A binder at this site on the YdhG-like domain-containing protein from Devosiaceae had to cover exposed aromatic side chains while accommodating the polar and charged groups among them, which are costly to bury without partners. All structures and binding effects described here were computed, and none was measured.

Target sequence: MVADLLQIVRSFPQPVADLAQNLALTLLSVRPDLDAKARLGWGSVNYRHPTAGFVCAIFPMEDHVSLVFEHGRLLSSPLLEGDGKQVRFIRFEPGTPIPEDEIAILLAEAIALKA

Starting nanobody (VHH), numbered sequentially along the chain: QVQLVETGGGLVQPGGSLKLSCAASGSTSNIWLMGWYRQAPGKQRELVATMSINGVIVSEDSVKGRFTISRDNAKNTVYLQMNSLKPEDTAVYYCNAGKLFREDLHYWGQGTQVTVSS

Backbone model:
Amino acid sequence: MVADLLQIVRSFPQPVADLAQNLALTLLSVRPDLDAKARLGWGSVNYRHPTAGFVCAIFPMEDHVSLVFEHGRLLSSPLLEGDGKQVRFIRFEPGTPIPEDEIAILLAEAIALKA
Amino acid sequence: QVQLVETGGGLVQPGGSLKLSCAASGSTSNIWLMGWYRQAPGKQRELVATMSINGVIVSEDSVKGRFTISRDNAKNTVYLQMNSLKPEDTAVYYCNAGKLFREDLHYWGQGTQVTVSS
Repeated sequence: MVADLLQIVRSFPQPVADLAQNLALTLLSVRPDLDAKARLGWGSVNYRHPTAGFVCAIFPMEDHVSLVFEHGRLLSSPLLEGDGKQVRFIRFEPGTPIPEDEIAILLAEAIALKA
Repeated sequence: QVQLVETGGGLVQPGGSLKLSCAASGSTSNIWLMGWYRQAPGKQRELVATMSINGVIVSEDSVKGRFTISRDNAKNTVYLQMNSLKPEDTAVYYCNAGKLFREDLHYWGQGTQVTVSS
């Protein structure tokens, strides 16, 4: 995970790269039952649960980091954005603390939705 | 279903340039990965370059500095600018697209022939 994540983030500004790495570790700290894989060709860190399957993905962007949920329309967090049919995301800004408690609630909901 | 249509192939001399284009149509929502593969006669299909929706590029070392991949996400179109072409670049070039949540599901074009010979 670490080496491939570094390759992904080298194309992005350092504040974004640092945030993406911090967020990737935070998701595992909050939900150690997730399996994280950095996917260089996709430009993302993908998170799967052993029984729920694909849960979410981290995408570094030019000035922020997005956490993307496939069926985000069915999730209830006020942090979720997007106007697509199913996909929603959370935007994280460099310099703003990661809201770990809110993420923990959302991840539990996303895993339960697929269980 | 997603349909991919490649254009821009042809015959060029060594040192020449070509620009390949590939447009996706059909069920194009959530196409997050687009790129190019090539297959020379008697060889396996190999990666040339891919570009994710957030702009991460992966390319084969032998084409770095000569080939440039770009995308127009609004048009679901990927391009490959090929400069300083060499005889070993001769191959059928295939467009490829992938949807994130089905990482093993990829769509392929019919291919366009690129021939580099004097």

Initially, binder Trp32 and Leu33 (CDR1) lay against target Trp42, and binder Asn54 (CDR2) hydrogen-bonded to the target backbone at Gly43 and Pro60. In CDR3, Leu100, Phe101 and Glu103 gathered around target Phe54.

In step 1, N30S/K99R/L100Y appeared to improve predicted binding and became the baseline. Binder Tyr100 kept the leucine's contacts with target Trp42, Phe54 and Phe59, reached Ala57, and hydrogen-bonded to Ser44 and Asn46. Binder positions 30 and 99 made little contact before or after. A hydroxyl-bearing ring plausibly suited this mixed surface, although no mutation was isolated.

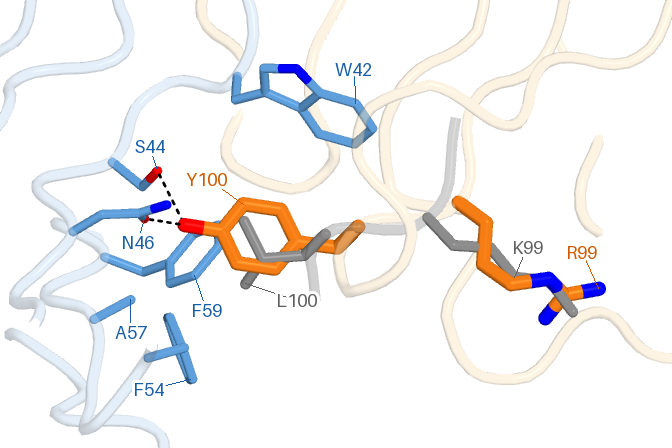
L100Y and K99R (old side chains gray, new orange) are shown with target Trp42, Ser44, Asn46, Phe54 and Phe59 (blue). Each close-up shows one of several predicted models, with close polar atoms joined by dashes; only those that persist from model to model count as bonds in the text.

In step 2, the predicted effect of S30N/L33I/Y100L on binding, judged against the baseline, was a large reduction. Binder Leu100 retained the hydrophobic contacts but could not hydrogen-bond to target Ser44 or Asn46. Binder Ile33 added target Gly41, and binder Asn30 only grazed target Val87.

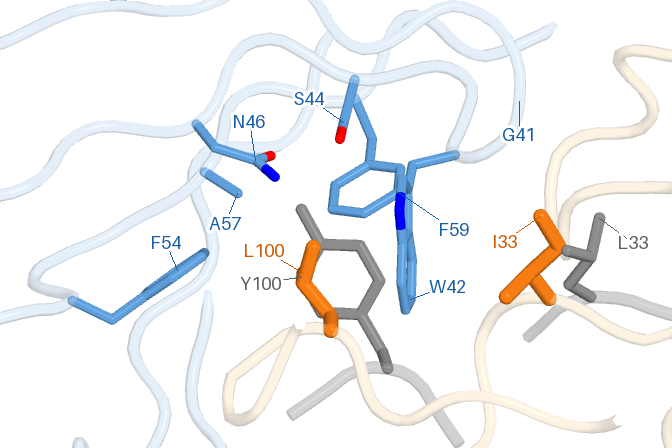
Y100L and L33I are shown with target Gly41, Trp42, Ser44 and Asn46.

The R99G/Y100Q/F101Y mutations of step 3 sharply reduced predicted affinity. The variant could not be placed reliably, leaving its contacts unknown. Binder Tyr100 and Phe101 had both rested on target Phe54, so changing them together may have undermined the CDR3 anchor.

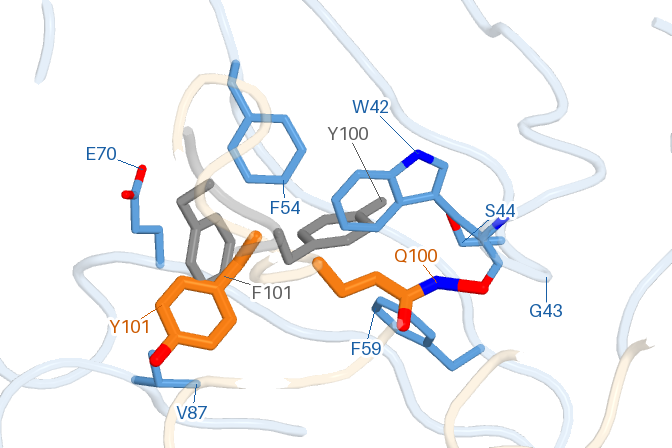
Y100Q and F101Y are shown with target Trp42, Phe54, Phe59, Glu70 and Val87.

In the E103W variant of step 4, modelled recognition was far poorer than in the baseline. Binder residue 103 exchanged its salt bridge to target Arg39 for packing against Trp42, Asn46 and Phe54. Binder Tyr100 lost its hold on target Ser44, suggesting that the two large rings competed for space.

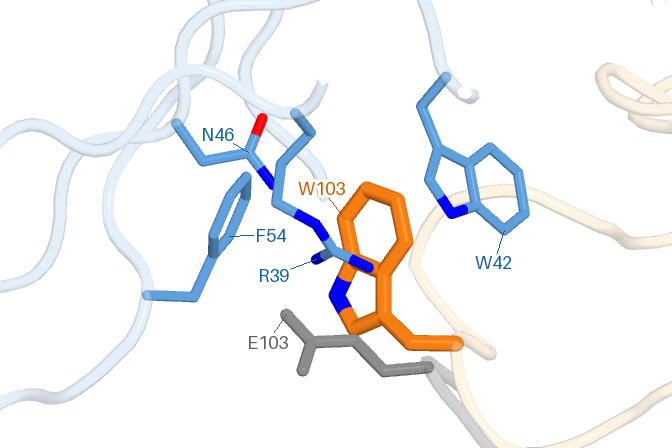
E103W is shown with target Arg39, Trp42, Asn46 and Phe54.

In step 5, L33A/G98E/Y100L appeared to impair computed binding severely. Binder Glu98 gained a hydrogen bond to target Trp42, but the short Ala33 scarcely reached that residue. Binder Leu100 kept only target Trp42 and Phe59, forfeiting the tyrosine's hydrogen bonds and much of its packing.

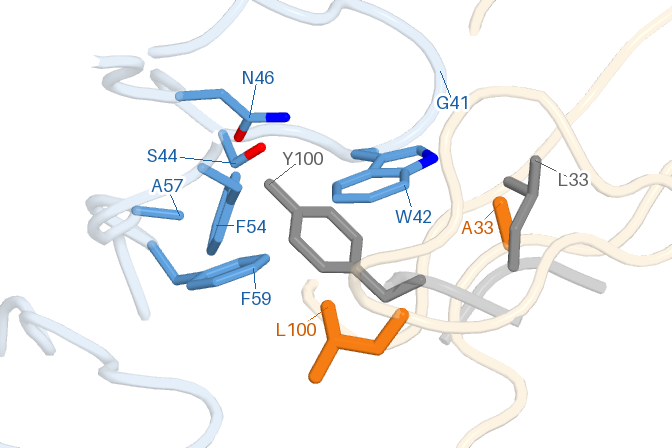
Y100L and L33A are shown with target Trp42, Ser44, Asn46 and Phe59.

The effect of L33I/R99K/Y100L in step 6 was a large reduction in predicted binding. Binder Leu100 again lacked the hydrogen bonds to target Ser44 and Asn46, binder Ile33 added target Gly41, and position 99 stayed peripheral. Their contributions could not be separated.

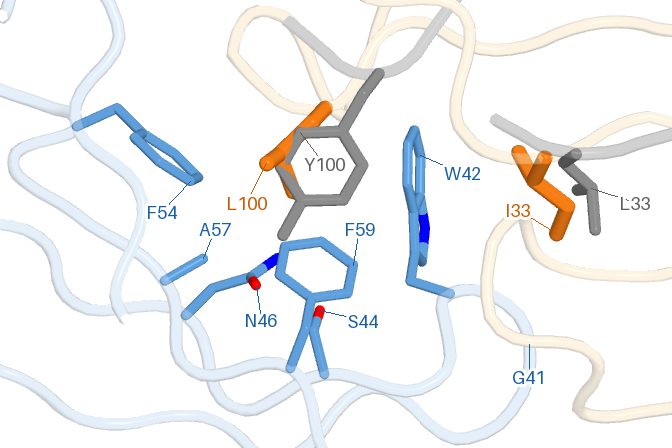
Y100L and L33I are shown with target Gly41, Trp42, Phe54 and Phe59.

In step 7, the G98A mutation greatly reduced predicted affinity. Binder Ala98 pressed against target Trp42, which the glycine had only brushed, while binder Trp32 and Tyr100 lost packing against target Val68 and Ser44, respectively. Even a methyl group may have disturbed the seating of CDR3.

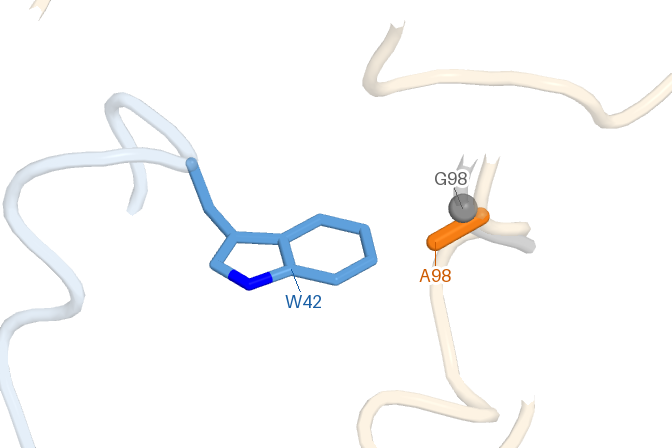
G98A is shown with target Trp42.

In the L33Y/G98P/E103R variant of step 8, modelled recognition fell far below the baseline. The nanobody adopted a different pose, with its Tyr33 against target Glu102 and Ile105 and its Pro98 and Arg103 making only marginal contact. Charge reversal opposite target Arg39, or the constraint of proline, could have disfavored the original arrangement.

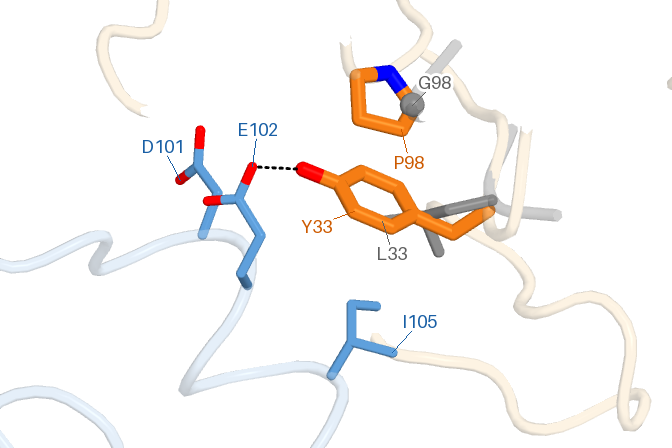
L33Y and G98P are shown with target Asp101, Glu102 and Ile105, with the old binder laid onto the new pose.

In step 9, L33I appeared to impair predicted binding strongly. Binder Ile33 kept target Trp42 and added Gly41, while binder Trp32 lost target Val68. These small shifts did not readily explain so large a penalty, but the result meant that steps 2 and 6 could not be attributed simply to Y100L.

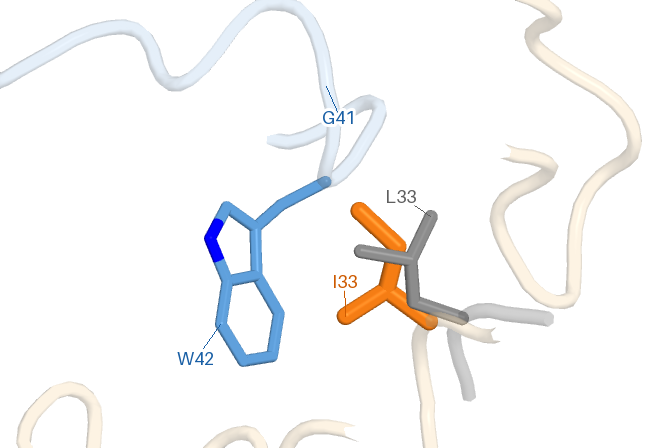
L33I is shown with target Gly41 and Trp42.

The computed effect of L33Y/I53L/F101L on binding in step 10 was a large reduction. Binder Tyr33 still met target Trp42, but binder residue 53 left target Phe59. Binder Leu101 added target Phe59 and Val68, while neighboring Tyr100 lost target Trp42 and its hydrogen bond to Ser44, suggesting an unfavorable rearrangement of the loop.

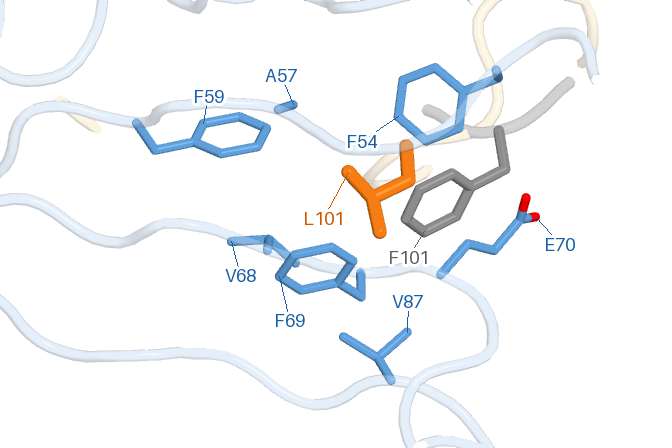
F101L is shown with target Phe54, Phe59, Val68, Glu70 and Val87.

In step 11, S52A/G98H/R99Y markedly reduced predicted affinity. Contacts at binder positions 52 and 99 were unchanged, but His98 leaned on target Trp42 and binder Tyr100 disengaged from target Ser44. The resemblance to G98A suggested limited room at position 98.

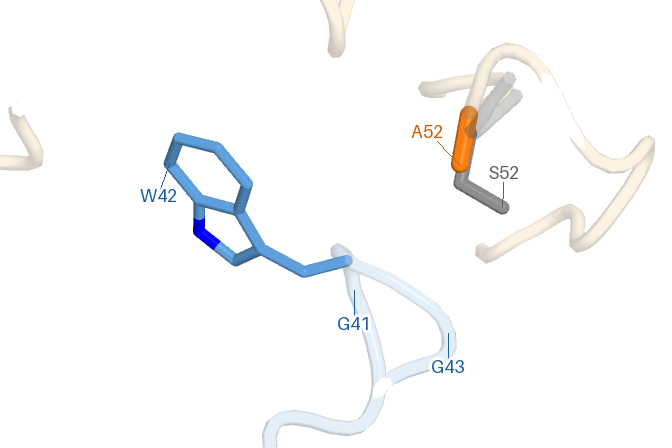
S52A is shown with target Gly41, Trp42 and Gly43.

In the L33E/R99K/F101M variant of step 12, predicted recognition was much poorer than in the baseline. Binder Glu33 met target Gly41 instead of Trp42, and binder Met101 fell short of target Val87. Binder Tyr100 shifted toward target Val68 and Val87, losing its bond to Ser44. A carboxylate and a flexible thioether probably covered these nonpolar surfaces less well.

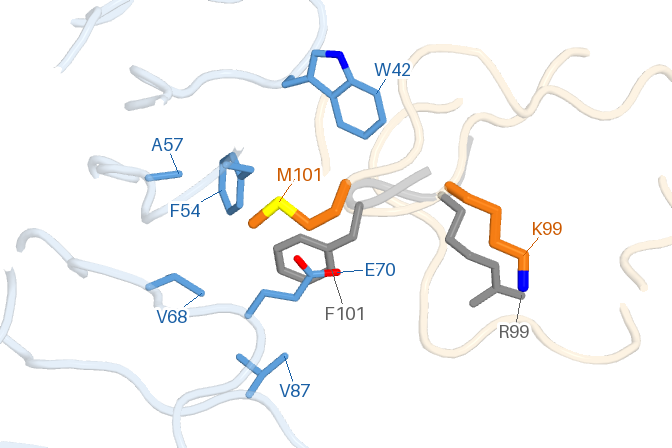
F101M and R99K are shown with target Trp42, Phe54, Glu70 and Val87.

In step 13, Y100L/R102Q/E103W appeared to improve predicted binding and became the new baseline. Binder Trp103 covered target Trp42, Asn46, Phe54, Ala57 and Phe59, largely the surface that Tyr100 had occupied, and a backbone hydrogen bond to target Arg39 replaced the salt bridge. Binder Leu100 touched only target Phe59, and binder Gln102 brushed target Trp42, whereas the arginine had made no lasting contact.

Because E103W alone had fared badly, the smaller leucine probably made room for the indole to lie among the target's aromatic rings. A contribution from R102Q could not be excluded.

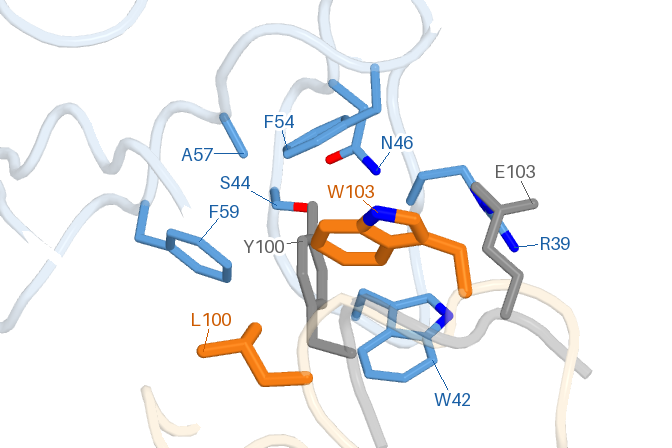
Y100L and E103W are shown with target Arg39, Trp42, Asn46, Phe54, Ala57 and Phe59.

In step 14, the predicted effect of L33I on binding was an improvement, and the mutation was carried forward. Leucine and isoleucine both contacted target Gly41 and Trp42, so the contacts did not explain the gain. The contrast with step 9 suggested that the fit of this β-branched side chain depended on the remodelled CDR3.

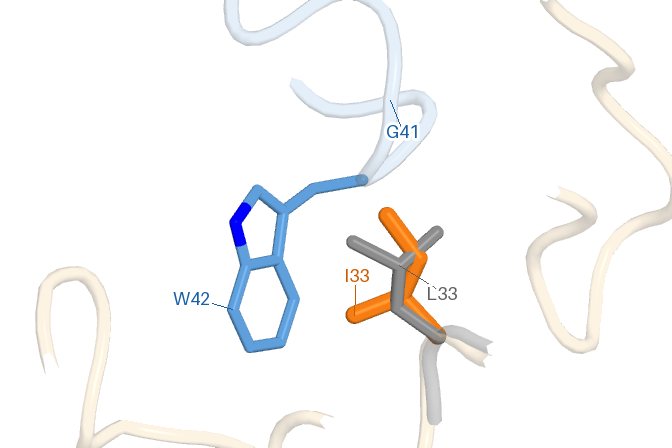
L33I is shown beside target Gly41 and Trp42.

The T50G/G98Y/L100M mutations of step 15 greatly reduced predicted affinity, and no reliable binding geometry emerged. In the baseline, binder Thr50 and Gly98 had skimmed target Gly41 and Trp42, respectively, with binder Leu100 on target Phe59. Bulk at position 98 was again a plausible but unisolated cause.

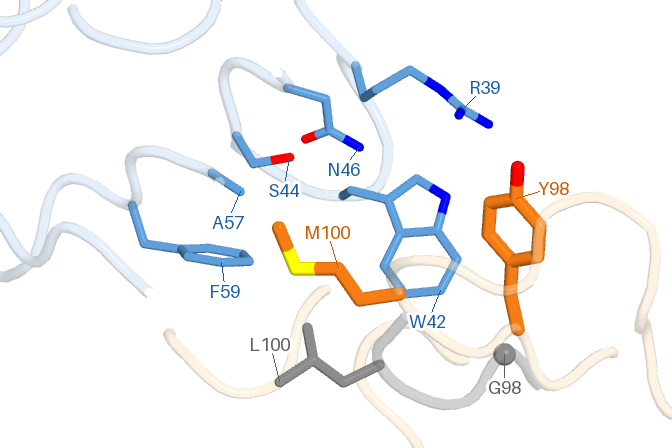
L100M and G98Y are shown with target Trp42, Ala57 and Phe59, with the variant laid onto the earlier pose.

In the T50S/N54T/L100V variant of step 16, modelled recognition was far poorer than in the baseline. Binder Thr54 lost the asparagine's hydrogen bonds to the target backbone at Gly43 and Pro60 and hardly reached Phe12 or Met61. Binder Val100 drew back from target Phe59, and position 50 remained marginal. The shorter side chains at 54 and 100 probably lacked the necessary reach.

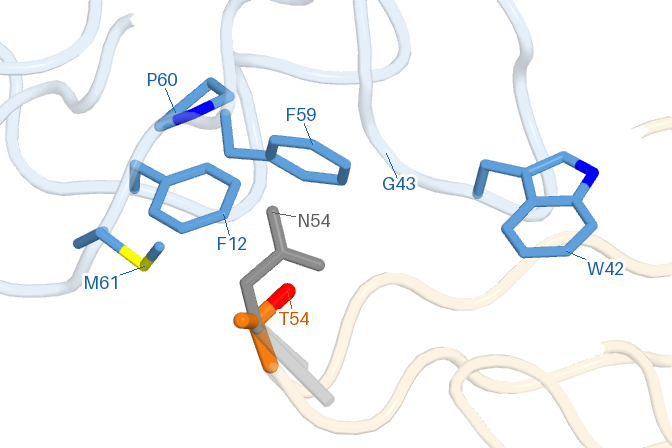
N54T is shown with target Phe12, Gly43, Pro60 and Met61.

In step 17, T50Y appeared to impair predicted binding. Binder Thr50 had lightly touched target Gly41, whereas the tyrosine found no stable partner on the target. This minor loss left the cause unclear.

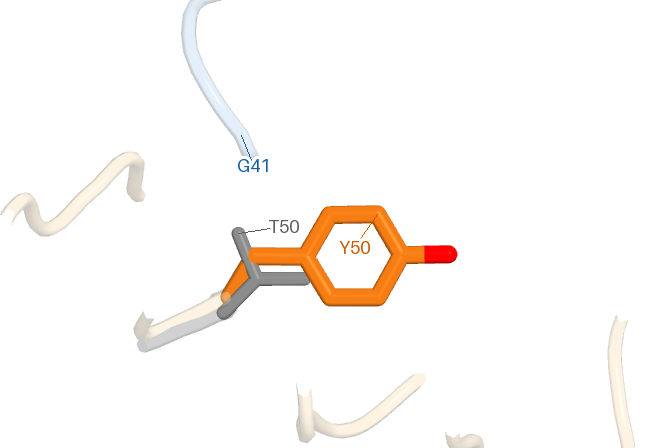
T50Y is shown with target Gly41.

The best design was that of step 14, which carried N30S/L33I/K99R/R102Q/E103W and was predicted to bind far better than the starting nanobody, with a confidently modelled interface.

Final sequence: QVQLVETGGGLVQPGGSLKLSCAASGSTSSIWIMGWYRQAPGKQRELVATMSINGVIVSEDSVKGRFTISRDNAKNTVYLQMNSLKPEDTAVYYCNAGRLFQWDLHYWGQGTQVTVSS

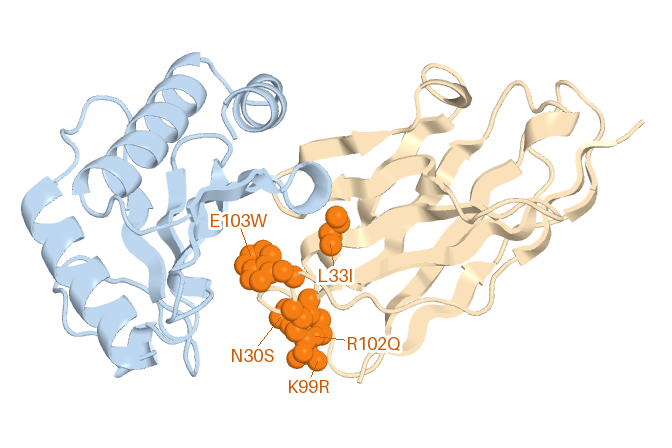
The final complex is shown with the target pale blue, the binder pale orange and the side chains differing from the start as orange spheres.

Overall, the predictions favored close hydrophobic coverage of target Trp42, Phe54 and Phe59, with one large ring at either binder position 100 or 103. The preferred arrangement paired Trp103 with the smaller Leu100, while aromatic Phe101 covered target Phe54, Val68, Glu70 and Val87. In the final model, binder Asp104 supplied the salt bridge to target Arg39. Binder Trp32, Ile33 and Ser52 surrounded target Trp42, with isoleucine preferred to leucine only alongside the remodelled CDR3. In CDR2, the favored design retained the amide of Asn54 for bonding to the target backbone, Val56 against target Ile8 and Phe12, and Val58 against target Leu40.

The predictions disfavored combining Tyr100 with Trp103, replacing Gly98, and placing tyrosine at binder position 50. Variants that replaced Asn54 or Phe101, or put alanine, glutamate or tyrosine at position 33, also fared poorly, although those mutations were examined only in combination with others.